# Side-chain changes in a minibinder against a carrier domain

The binder covers a largely helical surface of its target, a carrier domain-containing protein. Nonpolar side chains run through the middle of this surface, bordered by loops and acidic residues.

Target sequence: MHAGPGTPPDRAEVLTMLAAFGQRAAETVPEELGSLELTWLIAEFEQRYGIELDLDDERFGAVRTVDDATALLRAAVLADRAGARP

Starting design, a 91-residue minibinder: MNFLGIEFTDKEWKKYNNPPLVRLGQLFFRYHIIEAKRMKEENPDPEIWKKKLKEKVREDYKLLAKELNPTEREFMKLVAEAVIKRIDEEQ

Co-folded model of the target and the binder:
């Protein structure tokens, strides 16, 4: 059972983090994310998960949708768990 | 202290040096520089892509400022200005 703070976010949690910006409903969050939405999402993720993303500009720039962001954040949590477990 | 090309006195930096806020500034700057590259690729005319990006940065700052306290607004306004300065220096 891996129910700790290292559990990768699913799409629903990513939408919740995005919706916190402006205190809006998750269903109003657009699939296409601009620079502001990505800025907010990453900052929120890092605070919640205690992970600082260290990706180059090309990797960050590849994130354009909620699905892209979900995949990136899930990979970051899994990589952090692998590095933090030894 | 130099942060994103902004020179802060020790007093100023002590006021703004809150790790979540500093990180927000880094991310805001980074994503707008990435956006600038995209806009330049879409239309390489600097009169067009630089103007479009500056408008986006100002608009994004206004939206973000609604979520910030006064000190955070001061800091993020300087960060937004740093993006604009970096863009003006871009070929």
């Amino acid at each position: 059972m891996h129910a700790g703070p290292g559990t990768p976010p699913d799409r629903a949690e990513v939408l919740t983090m995005l919706a916190a910006f402006g205190q809006r409903a998750a269903e109003t969050v657009p699939e296409e994310l601009g620079s502001l939405e990505l800025t907010w999402l990453i900052a929120e993720f890092e605070q919640r998960y205690g992970i600082e993303l260290d990706l180059d500009d090309e990797r960050f720039g590849a994130v354009r949708t909620v699905d892209d962001a979900t995949a990136l954040l899930r990979a970051a949590v899994l990589a952090d768990r692998a590095g933090a477990r030894p | 202290m130099n942060f994103l090309g902004i020179e802060f006195t020790d007093k100023e930096w002590k006021k703004y040096n809150n790790p979540p806020l500093v990180r927000l500034g880094q991310l805001f700057f980074r994503y707008h520089i990435i956006e600038a590259k995209r806009m330049k690729e879409e239309n390489p005319d600097p009169e067009i892509w630089k103007k479009k990006l500056k408008e986006k940065v100002r608009e994004d700052y206004k939206l973000l400022a609604k979520e910030l306290n006064p000190t955070e607004r001061e800091f993020m306004k300087l960060v937004a200005e740093a993006v604009i300065k970096r863009i003006d220096e871009e070929q």

All structures and changes in binding described here are computed, not measured. The binder meets the target with its second and third helices. Each step mutates the running best, and its mutations carry forward only if the variant becomes the new running best.

## 1. R23M and L24N

On binder helix 2, R23 forms salt bridges with target E46 and E52 and hydrogen bonds to the backbone of target L53. Binder L24 only grazes target T39 and A43. Replacing both is predicted to be severely damaging. The variant cannot be placed reliably on the target. Losing the arginine's charge is a plausible cause, though L24N may contribute.

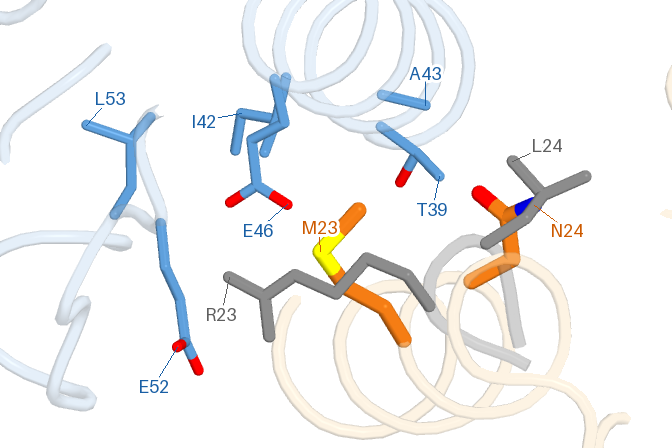
R23M and L24N near target T39, A43, E46 and E52, with old side chains gray, new ones orange and target residues blue. These views use one predicted model apiece and draw its polar contacts as dashes; the discussion ignores those that don't recur across predictions.

## 2. R23I and D60L

Isoleucine replaces the salt-bridging R23, and leucine replaces helix 3 residue D60, which rests against target L36. Predicted affinity decreases sharply, and no dependable complex emerges. Both mutations exchange a charge for a hydrocarbon, and either could be responsible.

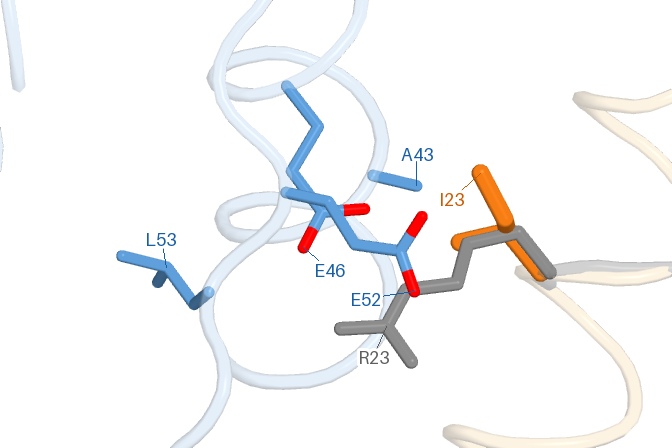
R23I, overlaid on the earlier design's pose, near target E46, E52 and L53.

## 3. L24Q and I34N

Binder L24 lies at the fringe of the interface, while I34 sits against target D57, F60 and G61. With amides at both positions, the design is far less likely to bind, by the model. Its placement is uncertain, but a polar residue may be a poor partner for the ring of target F60.

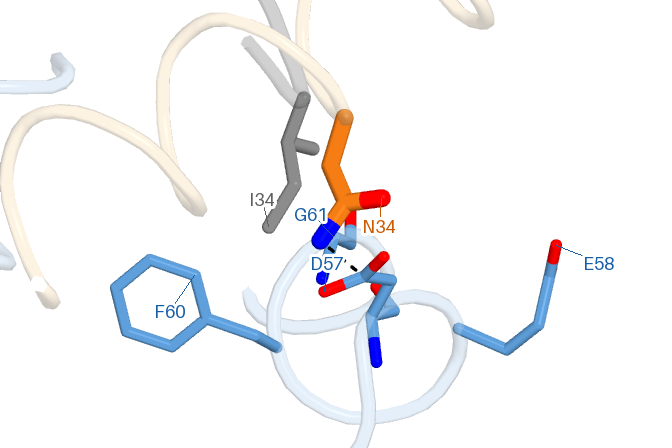
I34N beside target D57, F60 and G61.

## 4. R23Y and I34S

These mutations replace the arginine facing target E46 and E52 and the isoleucine touching target F60. The pair is predicted to be highly damaging, leaving no trustworthy binding geometry. Tyrosine lacks the charge and serine the nonpolar bulk, so both sites may suffer.

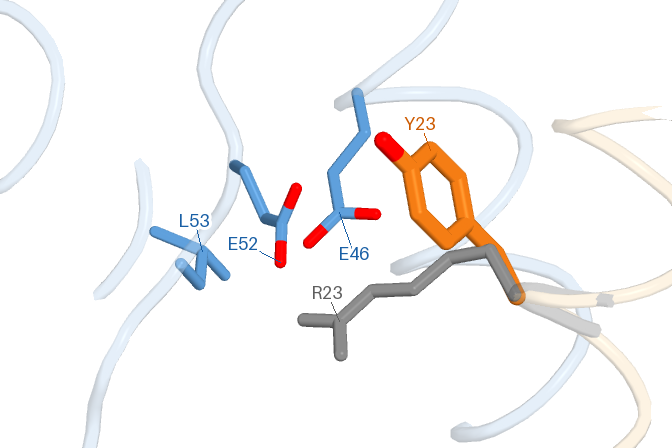
R23Y, superimposed on the earlier design's pose, with target E46, E52 and L53.

## 5. L64V

Binder L64, on helix 3, nestles against target L36 and W40. With valine there, predicted affinity decreases. V64 still touches target L36 but no longer W40, and binder I34 loses target G61. The shorter side chain probably cannot span this nonpolar patch.

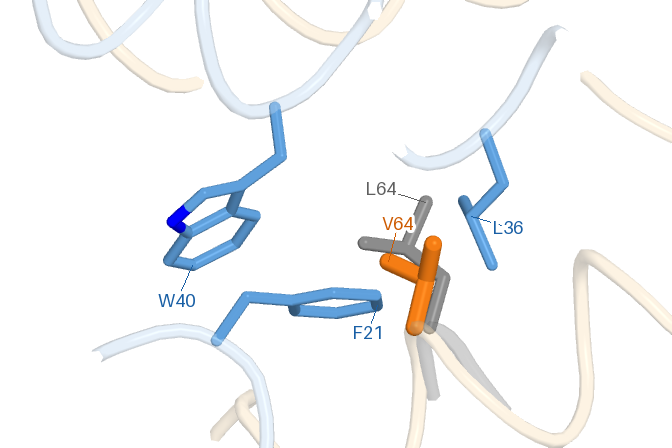
L64V with target F21, L36 and W40.

## 6. R23N

This time R23 changes alone, at its site by target E46, E52 and L53. The variant is less likely to bind, by the model. N23 hydrogen bonds to target E46, but the salt bridges and the backbone bond disappear. Arginine's reach and positive charge appear to suit this acidic site better than a short, neutral amide.

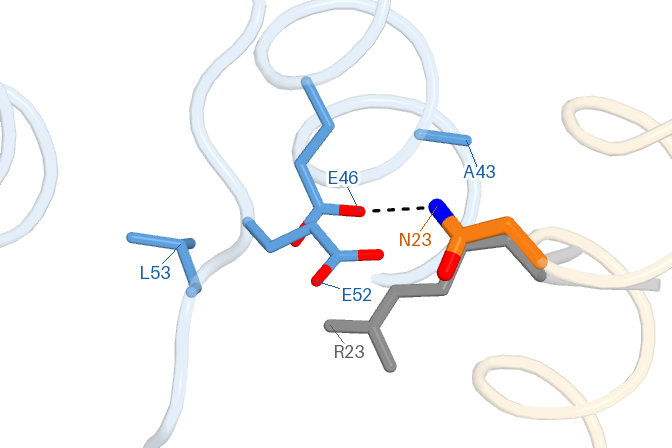
R23N facing target E46, E52 and L53.

## 7. R30E

Binder R30 forms a salt bridge with target D57, bonds to the backbone of target L55 and touches target F60. Reversing its charge is predicted to be advantageous, and R30E joins the running best.

E30 lies against target L55, as binder R23 now does too. Binder F28 reaches target T39, and binder Y31 bonds to the backbone of target F60, although some contacts with target D57 and S35 lapse. Charge pairing alone would favor arginine, so the gain may come from the helix settling differently.

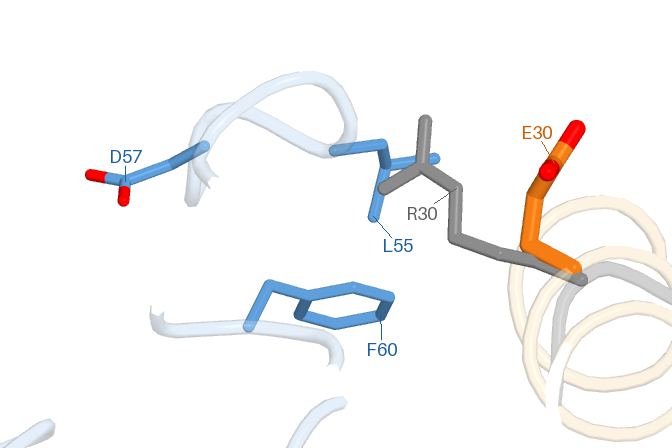
R30E near target L55, D57 and F60.

## 8. H32T

In the running best, binder H32 touches target S35 and hydrogen bonds to it. Threonine is predicted to be damaging. T32 keeps no consistent contact with the target, probably because it is too short. Nearby, binder F28 loses target T39, and binder Y31 trades target I42 for T39.

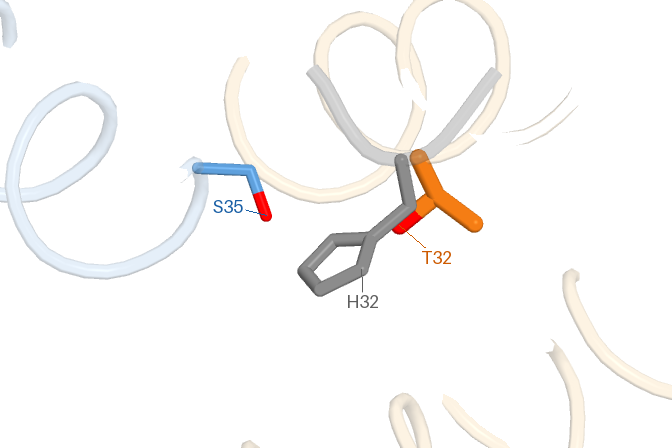
H32T next to target S35.

## 9. K56E

Binder K56, on helix 3, only brushes target S35. The charge reversal is predicted to be tolerated, with little change, and is not carried forward. E56 gains a hydrogen bond to target S35, while binder H32 and D60 lose theirs and binder R23 loses its salt bridge to target E52. Gains and losses may cancel.

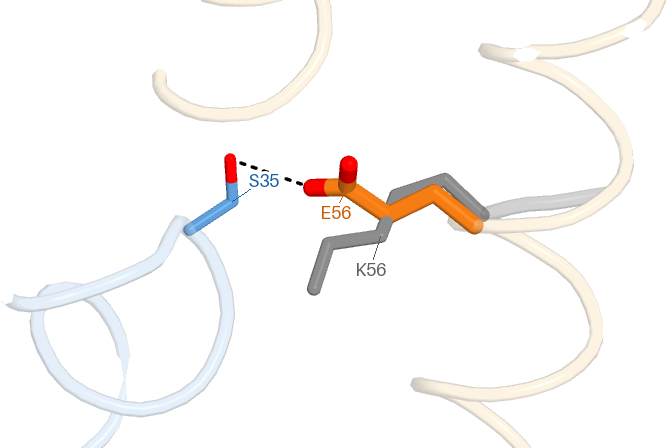
K56E beside target S35.

## 10. R38K and L63H

Binder R38 bonds to the backbone of target G61 and lies against target R64 despite their like charges. Binder L63 touches target L36. Predicted affinity decreases when both change. K38 keeps the backbone bond but leaves target R64, and H63 still meets target L36. The lost arginine contact or histidine's greater polarity could account for the result.

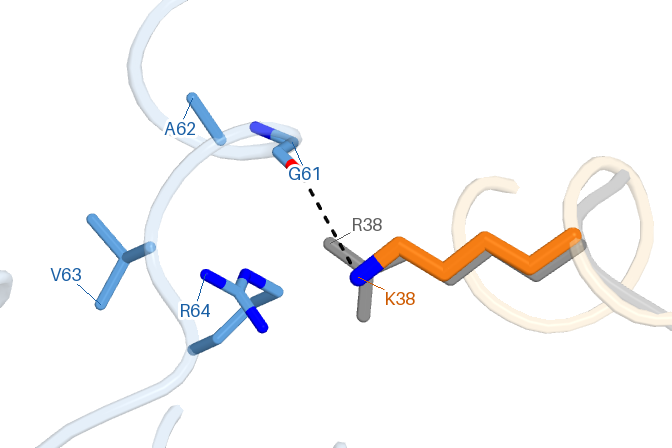
R38K along the target stretch from G61 to R64.

## 11. L27F

Binder L27 sits among target I42, A43 and F60. Phenylalanine makes the design less likely to bind, by the model. The ring adds target T39, E46 and L55 but loses F60, and binder R23 parts from target L55. Touching more residues need not mean fitting better, and the ring may crowd this site.

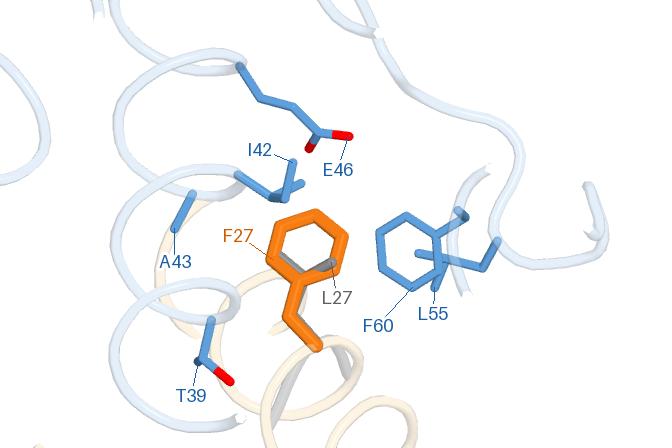
L27F among target T39, I42, A43, E46, L55 and F60.

## 12. Q26V and F28T

Binder Q26 contacts target L55, and binder F28 contacts target T39. Predicted affinity is about unchanged with both shortened, so the running best stays. V26 has no lasting contact and T28 only skims target T39. These positions seem secondary, or new contacts from binder Y31 and I34 may compensate.

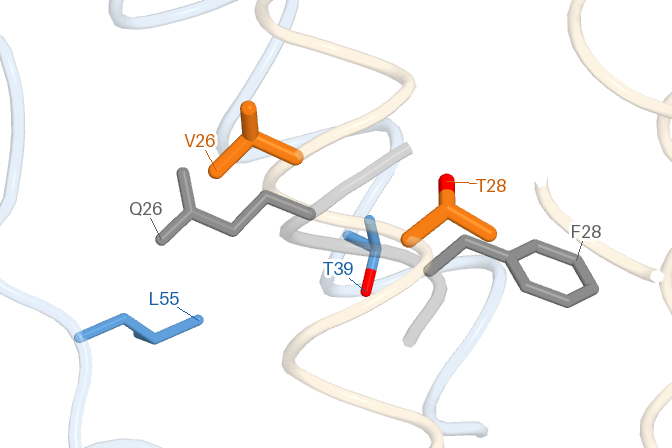
Q26V and F28T with target L55 and T39.

## 13. Y31L and E47K

Binder Y31 lies against target S35, L38, I42 and F60 and bonds to the F60 backbone. Binder E47 has no regular target contact. Predicted affinity increases greatly, and both mutations join R30E in the running best.

L31 fits against target L38, T39, I42 and F60, and its backbone bonds to target S35. Binder I34 regains target D57, and binder K37 forms a salt bridge with it. Leucine plausibly suits this mostly nonpolar pocket better than the bulkier tyrosine. K47 stays out of steady contact, but its charge could favor an acidic target from a distance, and neither mutation is tested alone.

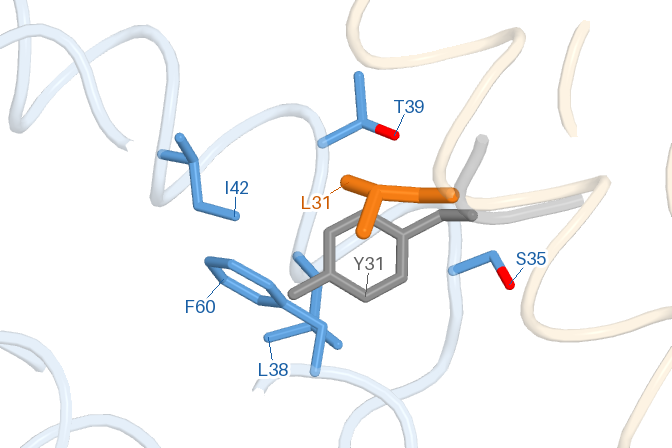
Y31L surrounded by target S35, L38, T39, I42 and F60.

## 14. L27M and E67T

Binder L27 now touches target I42, A43 and L55. Binder E67 rests on target F21 and W40 and bonds to the backbone of target G22. The mutations are predicted to be strongly damaging, and the model finds no convincing arrangement. Threonine is probably too short to reach that target loop, though methionine may share the blame.

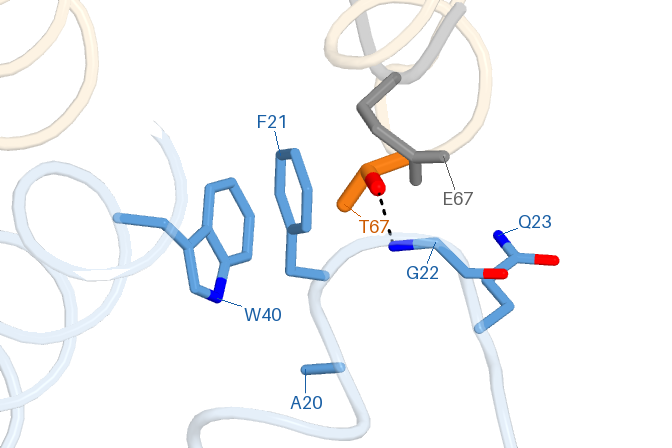
E67T near target F21, G22 and W40.

## 15. R23T and D60L

Threonine replaces the arginine paired with target E46 and E52, and leucine again replaces the aspartate beside target L36. There is a large decrease in predicted affinity, with no reliable structure to interpret. As in step 2, the loss of either charged residue could matter.

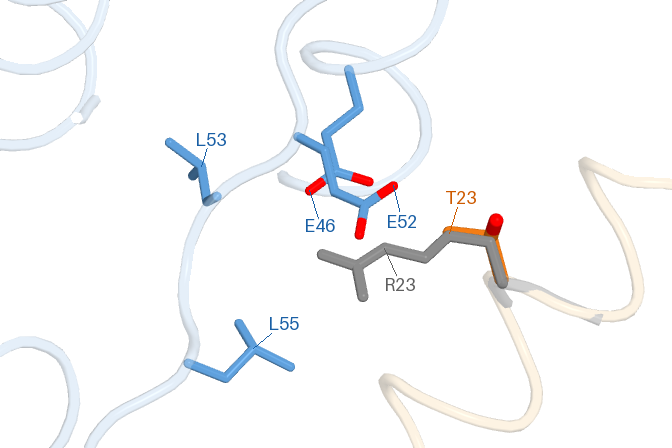
R23T, placed onto the earlier design's pose, with target E46, E52, L53 and L55.

## 16. R38Q and L64Y

Binder R38 meets target G61 and R64, while binder L64 meets target L36 and W40. By the model, this variant is much less likely to bind. Q38 retains only the backbone bond to target G61. Y64 adds target F21 and T39 as well as backbone hydrogen bonds, but binder E67 loses target W40. Tyrosine may displace its neighbors, or the lost arginine contacts may be the cost.

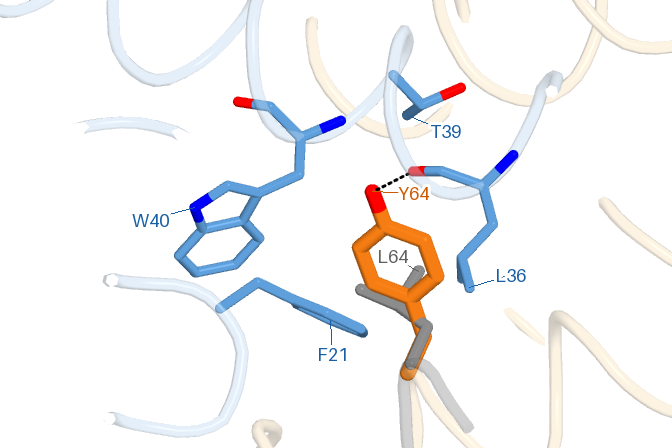
L64Y against target F21, L36, T39 and W40.

## 17. I34H and K37N

Binder I34 touches target D57 and F60, and binder K37 pairs with that same aspartate. Predicted affinity decreases steeply. H34 keeps target F60 and bonds to the backbone of target L55, but neither new residue holds target D57. Binder E30 also ends up near the like charge of target D56. Both lost attraction and new repulsion may contribute.

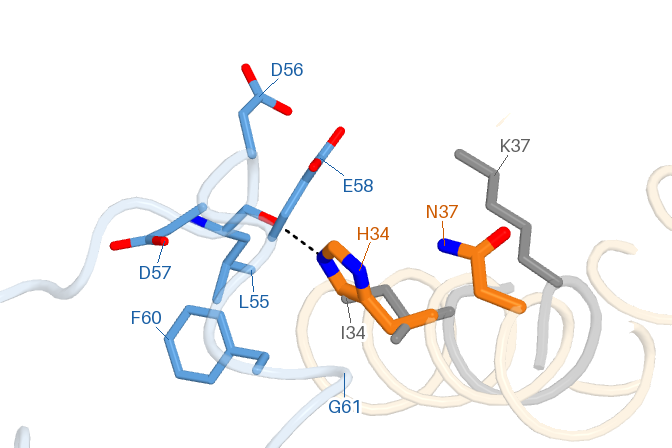
I34H and K37N near target L55, D56, D57 and F60.

## 18. D60L

Binder D60, which leans on target L36, now changes alone. Leucine is predicted to be very damaging. L60 touches target F21, L36 and T39, but binder L31 loses its backbone bond to target S35, which bonds to binder H32 instead. The added nonpolar contact apparently fails to offset this rearrangement.

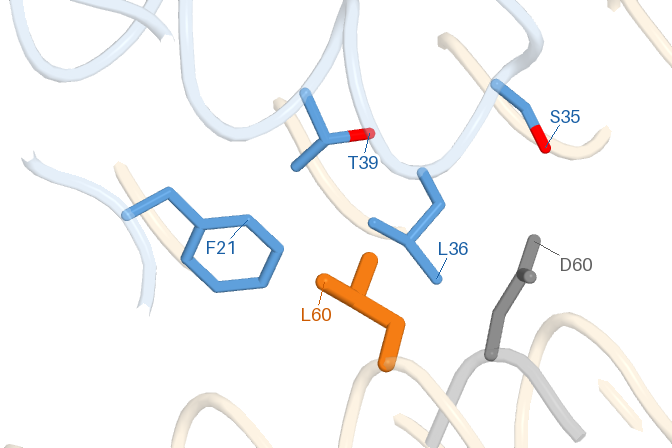
D60L with target F21, S35, L36 and T39.

## 19. D60W

Tryptophan replaces the same binder aspartate beside target L36. The design becomes far less likely to bind, by the model. W60 still touches target L36, while binder L31 loses both its bond to target S35 and its contact with target I42. Together with step 18, this suggests that larger nonpolar residues here disturb the seating of helix 2.

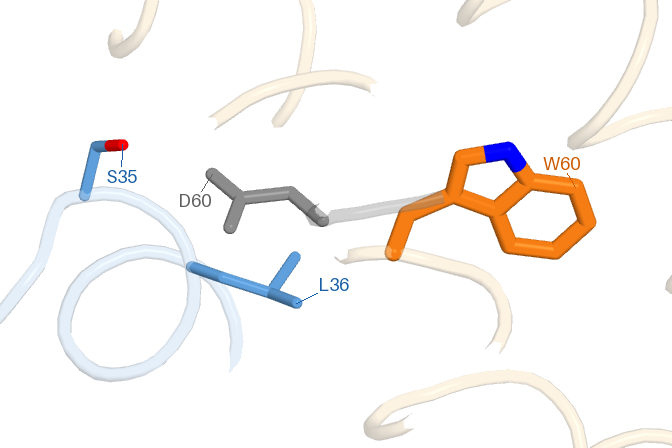
D60W beside target S35 and L36.

## The final design

The overall best is the step 13 variant, carrying R30E, Y31L and E47K. Its modelled interface is confident, and its predicted affinity is far above that of the start.

Final sequence: MNFLGIEFTDKEWKKYNNPPLVRLGQLFFELHIIEAKRMKEENPDPKIWKKKLKEKVREDYKLLAKELNPTEREFMKLVAEAVIKRIDEEQ

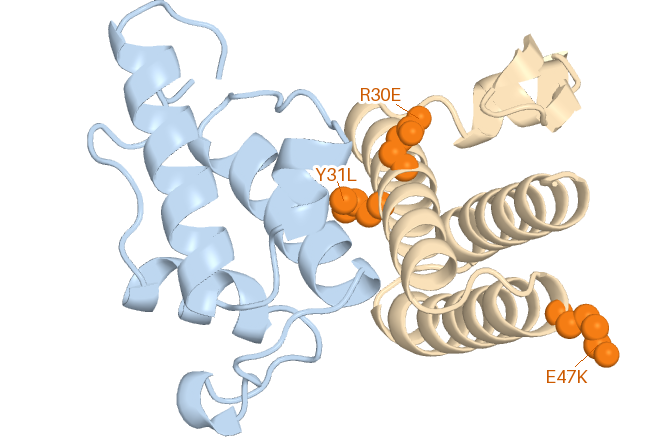
The whole final complex, with the target pale blue, the binder pale orange and side chains that differ from the start as orange spheres.

## What this target wants from a binder

The predictions favor medium-sized aliphatic side chains in the center. Binder L27, L31 and I34 cover the target surface around I42 and F60, while binder L63 and L64 cover target L36, with L64 also reaching target W40. Both the larger F27 and the smaller V64 fare worse than leucine.

Around that core, the model favors well-placed polar residues: binder R23 for target E46 and E52, H32 for target S35, and glutamate over arginine at binder position 30. Binder K37 at target D57, R38 at target G61 and E67 at target G22 also look worth keeping, although they change only in paired mutations.

The changes to avoid, by these predictions, are neutral replacements for binder R23, polar residues at binder position 34 (also tested only in pairs), and leucine or tryptophan in place of binder D60, even though it lies beside a target leucine.